A nanobody against a bacterial glyoxalase-family enzyme

The target was a bacterial enzyme of the catechol 2,3-dioxygenase-like lactoylglutathione lyase family. Its site combined largely hydrophobic strand residues with neighbouring loops and a little helix.

Target sequence: MAAIRYIVNDVGEAVSFYTTHLGFALEQQFGPAMAILTREDLTLWVAGPLASAYRAMPDGRQPAPGGWNRIVLEVRSDLAALVSALREKEVRFRNDIVEGPGGRQILCEDPSGNAIELFEAKQA

Starting nanobody sequence: QVQLQESGGGLVQPGGSLRLSCAASGFKSPYTSESWVRQAPGEGREWVSAIAEDKNKTYYADSVKGRFTIARDNVKNTLYLLMDSLKSDDTAVYYCAREEDTDDDFHFSFIWGQGTQVTVSS

Predicted structure:
């Protein structure tokens, strides 16, 4: 089995965000250190400052949230409506909806600044 | 063989103090967090406090901030919880927990101690 690991600033805050806004289920939580979240076939590990995964690299580099690599969540209904609802809940977005050959997409952020792509595929 | 053993619990009056200890042995990981977790009768587990291996990061639940202090003695390999200004709501079994060092890439777990009872009675 494979999982995606996100570094987060606060595990409880992340769990609340993913379960409240993005349809994740909490499978297991290890206090403030980490949690395991699932949505369909996706397993997401969120790791906070107290987790071993947050440990600085031997060369001193510190793992941190953010960046451009992201989980992609397929939206099977109206993407624009979902985006409007999330904006009303003050979810941060990096851009506006972008049209591409495969469909429409937009980037939102979790509370730590990790990227999440909401993707609506074309029905072809 | 990894083991955690708590001690220092007991009966205390409200406003009193206790120091809990957790002796650890058999751990191979150079970096883990260590935690105190409590469970009151009929309740789920509550993460009370935690400390990172390098001691630069700590966590306290809002219910205990300003009253409890987590500390670690690396020479004795012992984790402490200093509890001041105890209230009846602090009555629980207190466990220490530490991230397990495992070779299994598909699992993540904590090792738990046996627990020590803290009873705060008015």
């Amino acid at each position: 089995m494979a999982a995606i690991r996100y570094i987060v600033n606060d595990v409880g805050e992340a769990v609340s965000f993913y379960t409240t806004h993005l349809g994740f289920a909490l499978e297991q939580q290890f206090g403030p250190a980490m949690a395991i979240l699932t949505r369909e076939d996706l397993t997401l590990w969120v790791a906070g400052p107290l987790a071993s995964a947050y440990r600085a690299m031997p060369d001193g580099r510190q793992p941190a949230p953010g960046g451009w690599n992201r989980i992609v969540l397929e939206v099977r209904s109206d993407l624009a409506a979902l985006v409007s609802a999330l904006r009303e809940k003050e979810v941060r977005f990096r851009n506006d909806i972008v049209e591409g050959p495969g469909g429409r997409q937009i980037l939102c952020e979790d509370p730590s600044g990790n990227a999440i792509e909401l993707f609506e595929a074309k029905q072809a | 063989q990894v083991q955690l053993q708590e001690s220092g619990g007991g009966l205390v009056q409200p406003g009193g103090s206790l120091r809990l200890s957790c002796a650890a042995s058999g751990f191979k990981s150079p970096y883990t967090s260590e935690s105190w977790v409590r469970q009151a009768p009929g309740e789920g587990r509550e993460w009370v406090s935690a400390i990172a291996e390098d001691k630069n990061k700590t966590y306290y639940a809002d219910s205990v901030k300003g009253r409890f202090t987590i500390a670690r003695d690396n020479v004795k390999n012992t984790l402490y919880l200093l509890m001041d200004s105890l209230k009846s709501d602090d009555t629980a079994v207190y466990y220490c927990a530490r991230e397990e060092d495992t070779d299994d890439d598909f699992h993540f777990s904590f090792i738990w101690g046996q627990g020590t009872q803290v009873t705060v009675s008015s």

Residues are numbered sequentially along each chain, not by an antibody scheme. The target's strands supplied F30, M34 and W45, its loops P32, P49, L50, A51 and R55, and a helix S52. Structures and outcomes alike were computed rather than measured, with each substitution judged from its predicted interface. The starting nanobody served as the current lead until a candidate displaced it.

The first candidate combined Y31D in CDR1 with F108P in CDR3. Y31 had rested on target R55, and F108 on target F30 and M34. The pair was expected to lower affinity sharply, and no reliable pose emerged. Losing either ring, or constraining the loop with proline, could have been responsible.

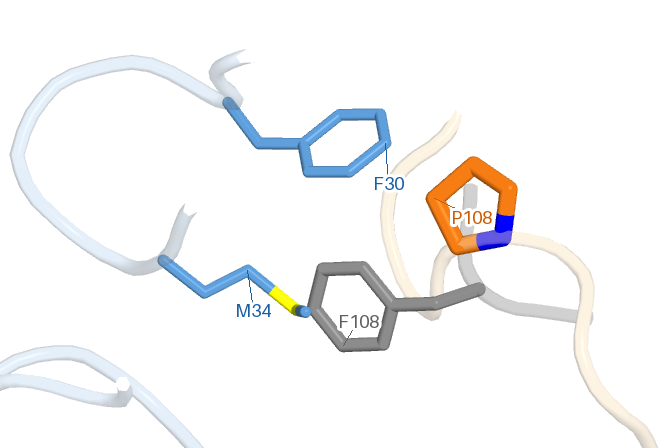
F108P is shown with the old side chain in gray, the new one in orange, and target F30 and M34 in blue. In every panel, a dashed line is a polar contact in that particular model; the text goes by what most predictions agree on, which may be fewer bonds.

Y31L changed only the tyrosine that lay against target R55. By the prediction, it greatly diminished binding and left the nanobody's placement uncertain. An aromatic ring can stack on arginine's flat guanidinium group, and leucine probably could not fill that role.

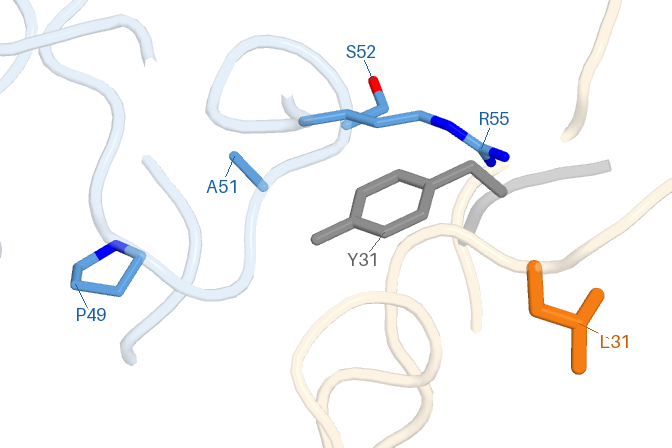
Y31L is laid onto the earlier design's pose, beside target P49, A51, S52 and R55.

F110E put an acid in place of a CDR3 ring that touched target F30. There was reason to expect much weaker binding. No dependable pose was found, but holding a carboxylate against a phenyl ring would plausibly cost hydration with little return.

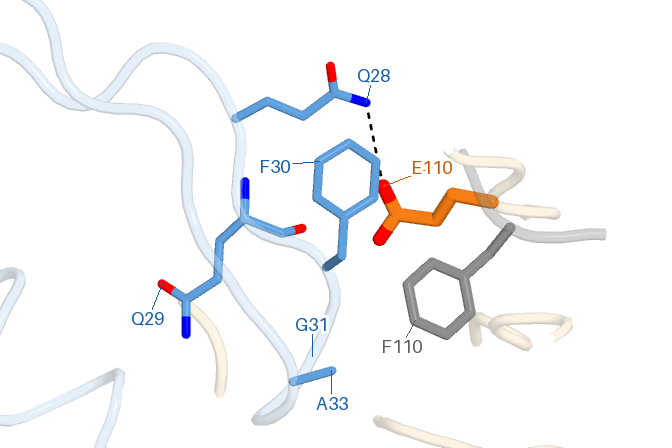
F110E is shown near target Q28, Q29, F30, G31 and A33.

E53K, F108L and F110L came together. E53 in CDR2 had grazed target R55, while both phenylalanines met target F30, and F108 also met M34. The modelled interaction was far weaker than the current lead's, with no settled pose. Repulsion between lysine and target R55, or thinner hydrophobic packing, might explain it.

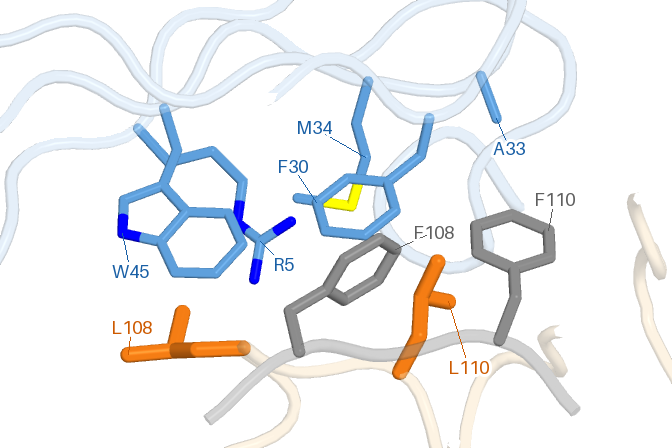
F108L and F110L are shown with target R5, F30, A33, M34 and W45.

F108M replaced the ring on target F30 and M34, while S109F changed a residue with no steady partner. Predicted binding held level. Methionine kept the contact with target M34 but not F30, and F109 found no partner, suggesting that a flexible hydrophobic side chain could serve at 108 in this pairing.

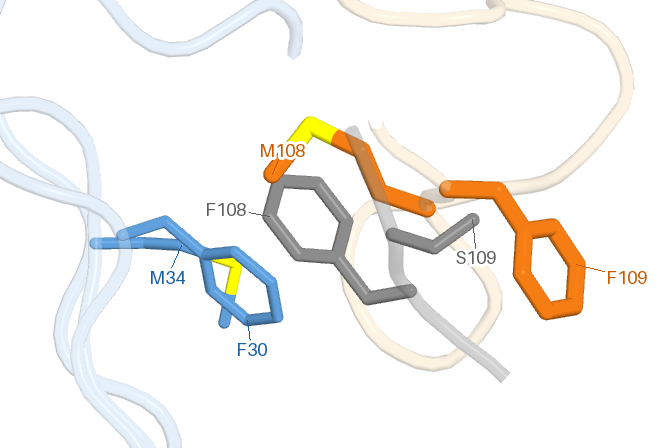
F108M and S109F are shown with target F30 and M34.

Y31Q exchanged the tyrosine on target R55 for a neutral amide. This was predicted to be a far poorer binder, and it could not be placed reliably. Neither leucine nor glutamine had stood in for tyrosine, which pointed to the ring itself.

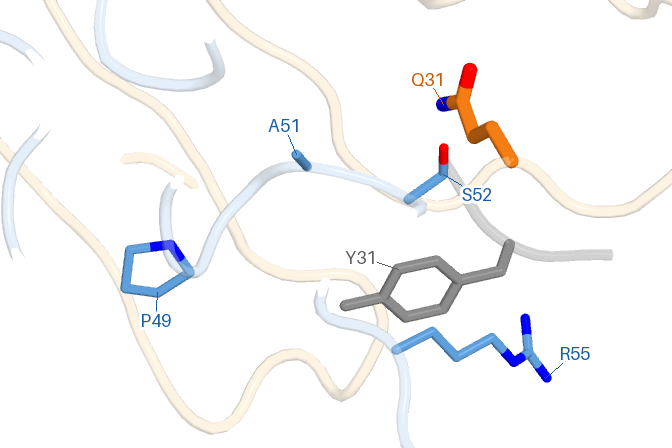
Y31Q is superposed on the earlier design's pose, near target P49, A51, S52 and R55.

F106R altered the CDR3 residue lying on target M1. It was expected to leave affinity intact. Arginine only brushed M1, so that contact at the chain's end probably contributed little.

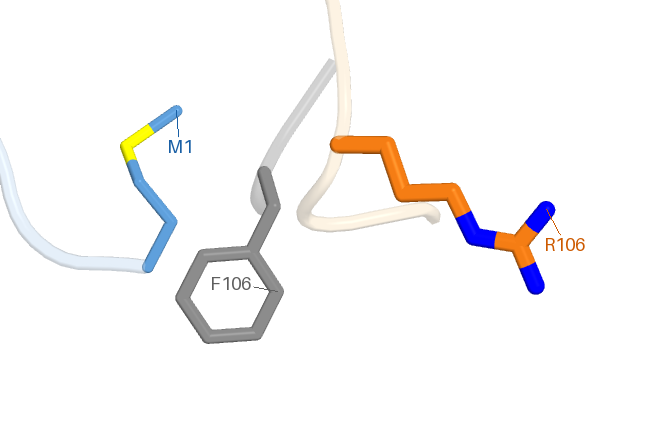
F106R is shown beside target M1.

P30Q removed a CDR1 proline that had no persistent target contact. From the prediction, it likely had little effect on binding. Glutamine found no partner either. Binder A52 gained contact with target L50, while binder S33 lost its hydrogen bond to the L50 backbone and binder W47 left target F30, perhaps an even trade.

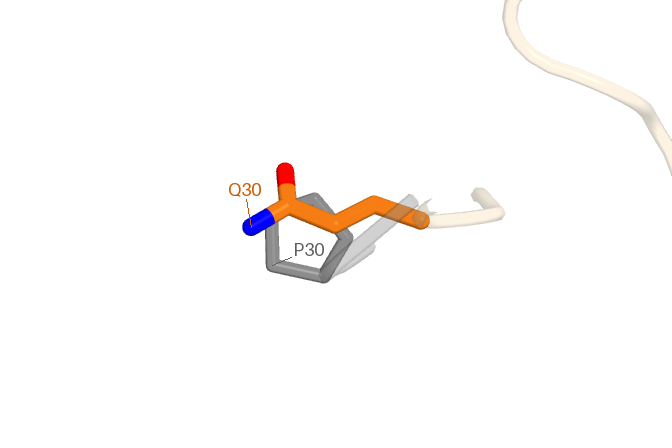
P30Q is shown with the old binder laid onto the new pose and no target residue close enough to draw.

K57V in CDR2 was paired with H107R in CDR3. The lysine had leaned on target P49, and the histidine had no steady contact. There was reason to expect stronger binding, and this candidate became the current lead. Valine reached both target P49 and L50, while R107 stayed unengaged. A compact nonpolar side chain plausibly suited that loop, although neither substitution was tried alone.

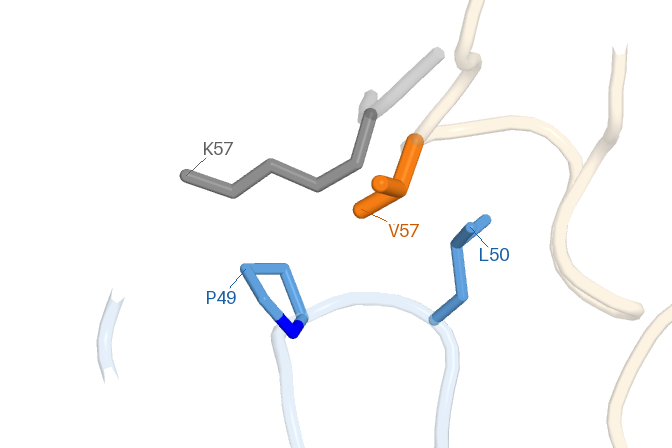
K57V is shown with target P49 and L50.

On that background, T32W and F106Y changed a threonine touching target S52 and a phenylalanine now touching target M1, A3 and W45. The computed interaction matched the current lead's, so neither was kept. Tryptophan spread over target L50, A51, S52 and R55 and hydrogen-bonded to the L50 and A51 backbone. Y106 retained only target W45, which binder F108 lost, so gains and losses may have cancelled.

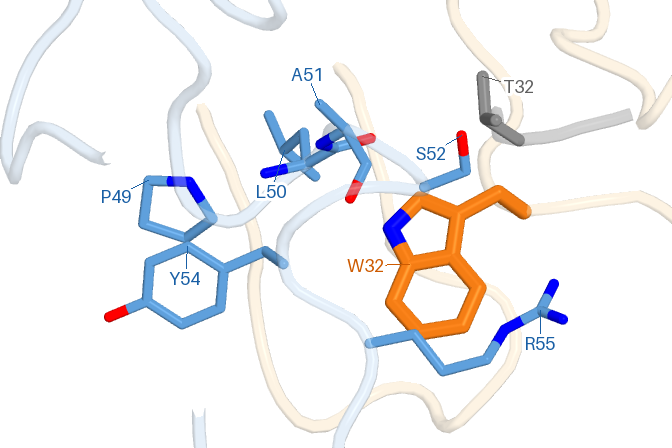
T32W is shown among target P49, L50, A51, S52, Y54 and R55.

D103Q and F110L replaced an aspartate with no regular partner and the ring against target F30. Predicted binding held steady, and the current lead stayed. Q103 remained unengaged, leucine only skimmed F30, and binder F108 lost target W45. Position 110 apparently did not require an aromatic ring.

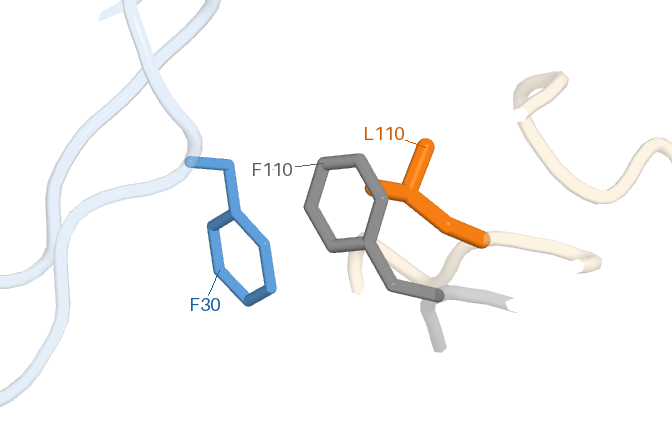
F110L is shown beside target F30.

T32I, D103P and D105P followed. T32 had touched target S52, D103 had no steady contact, and D105 had grazed target W45. The result was predicted to be a much poorer binder, without a trustworthy pose. Two prolines may have distorted CDR3, though the isoleucine could also have contributed.

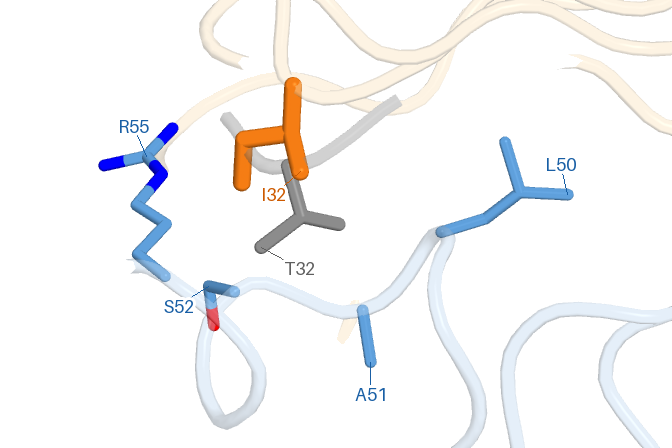
T32I is shown with target L50, A51, S52 and R55.

A52M and D105V changed residues in light contact with target L50 and W45, respectively. They were expected to lower affinity greatly, and the pose became uncertain. Methionine may have crowded the target loop, or CDR3 may have needed D105, which the preceding candidate also lacked.

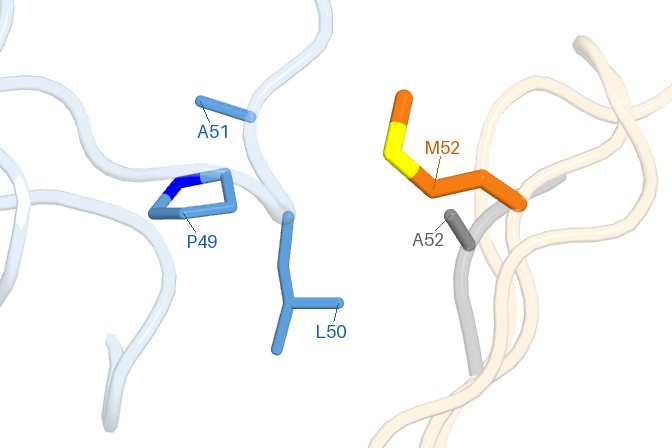
A52M is shown near target P49, L50 and A51.

S33Y and E53K altered residues that just reached target L50 and R55, respectively. According to the prediction, they severely diminished binding, leaving no convincing pose. Tyrosine may have been too large, and lysine again put a positive charge near arginine, but the effects could not be separated.

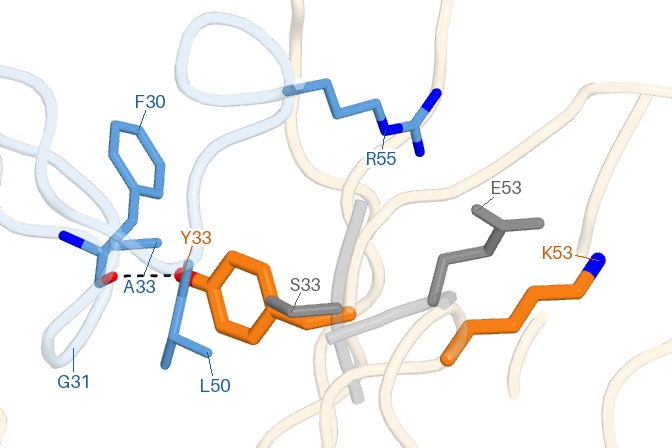
S33Y and E53K are shown with target F30, G31, A33, L50 and R55.

F110I, on its own, replaced the ring on target F30. There was reason to expect stronger binding, and it was carried into the current lead. Isoleucine kept the F30 contact. Binder A52 settled against target L50 and binder E99 against target F30, while binder F108 traded target W45 for Q28. Since leucine had only skimmed F30, isoleucine's branching near the backbone probably fitted better and let its neighbours close in.

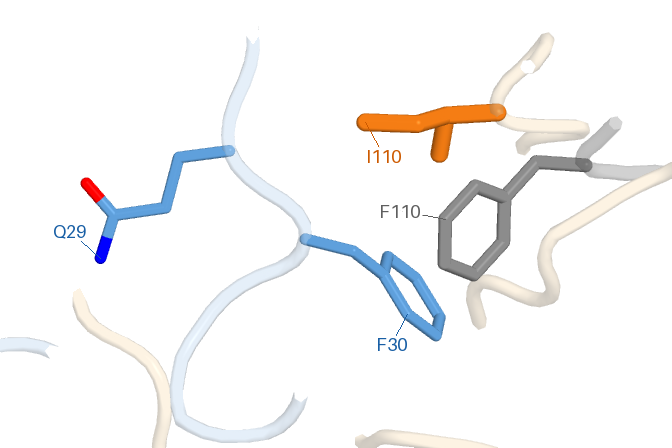
F110I is shown with target Q29 and F30.

E53H, E99F and S109H were then combined. E53 had by now formed a salt bridge with target R55, E99 lay against target F30 and M34, and S109 had no steady partner. Predicted binding improved, and all three entered the current lead. F99 contacted target F30, A33, M34 and A51, H109 grazed F30, and H53 had no lasting contact. Binder T32 and S33 gained target A51 and L50, respectively, and binder D101 hydrogen-bonded to the target S52 backbone. Binder A52 left target L50, and binder F108 left target Q28. Replacing a charge with a ring in nonpolar surroundings was the likeliest benefit, but no candidate isolated it.

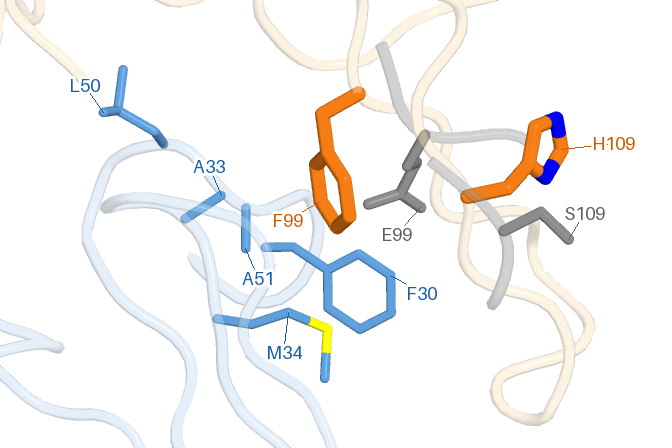
E99F and S109H are shown with target F30, A33, M34, L50 and A51.

Y31D and S33T changed a tyrosine now only brushing target R55 and a serine resting on target L50. The modelled interaction was weaker than the current lead's, and neither was kept. D31 formed a salt bridge with R55, and T33 touched target F30 and hydrogen-bonded to the L50 backbone. The pose shifted, however. Despite further new contacts with target A2, Q28 and L50, binder T32 lost target A51 and S52, and binder D101 lost its bond to the S52 backbone. Those losses may have outweighed the gains.

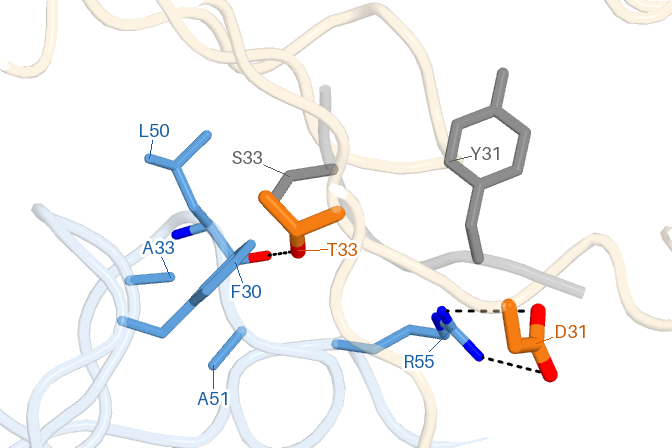
S33T and Y31D are shown with target F30, A33, L50, A51 and R55.

The best design overall carried E53H, K57V, E99F, H107R, S109H and F110I. It was predicted to bind far better than the start, with moderate confidence in its interface.

Final sequence: QVQLQESGGGLVQPGGSLRLSCAASGFKSPYTSESWVRQAPGEGREWVSAIAHDKNVTYYADSVKGRFTIARDNVKNTLYLLMDSLKSDDTAVYYCARFEDTDDDFRFHIIWGQGTQVTVSS

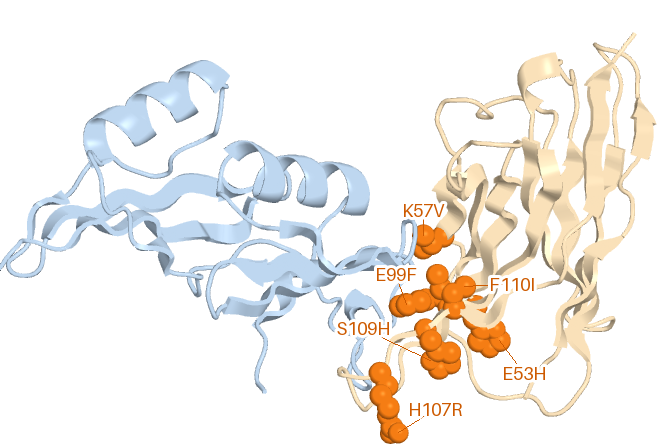
The whole final complex is shown with the target in pale blue, the binder in pale orange, and side chains differing from the start as orange spheres.

The predictions favored a hydrophobic CDR3 cluster around target F30, made of binder F99, F108 and I110, with F99 extending to target A33, M34 and A51, and F108 to M34, I36 and W45. Around it, they favored designs with compact, nonpolar V57 on target P49 and L50, a small residue at binder 33, and tyrosine at binder 31. Binder W47 and Y59, never varied, covered target P32. At the polar rim, binder D101 hydrogen-bonded to target S52, and binder D54 and D105 paired with target R55 and R5, respectively. Binder positions 30 and 106 appeared tolerant. The clearest things to avoid were an acid at binder 110 and loss of the ring at 31. Prolines in CDR3, lysine at 53, bulk at 33 or 52, and removal of D105 were also disfavored in the binder, though only ever in combination with other substitutions.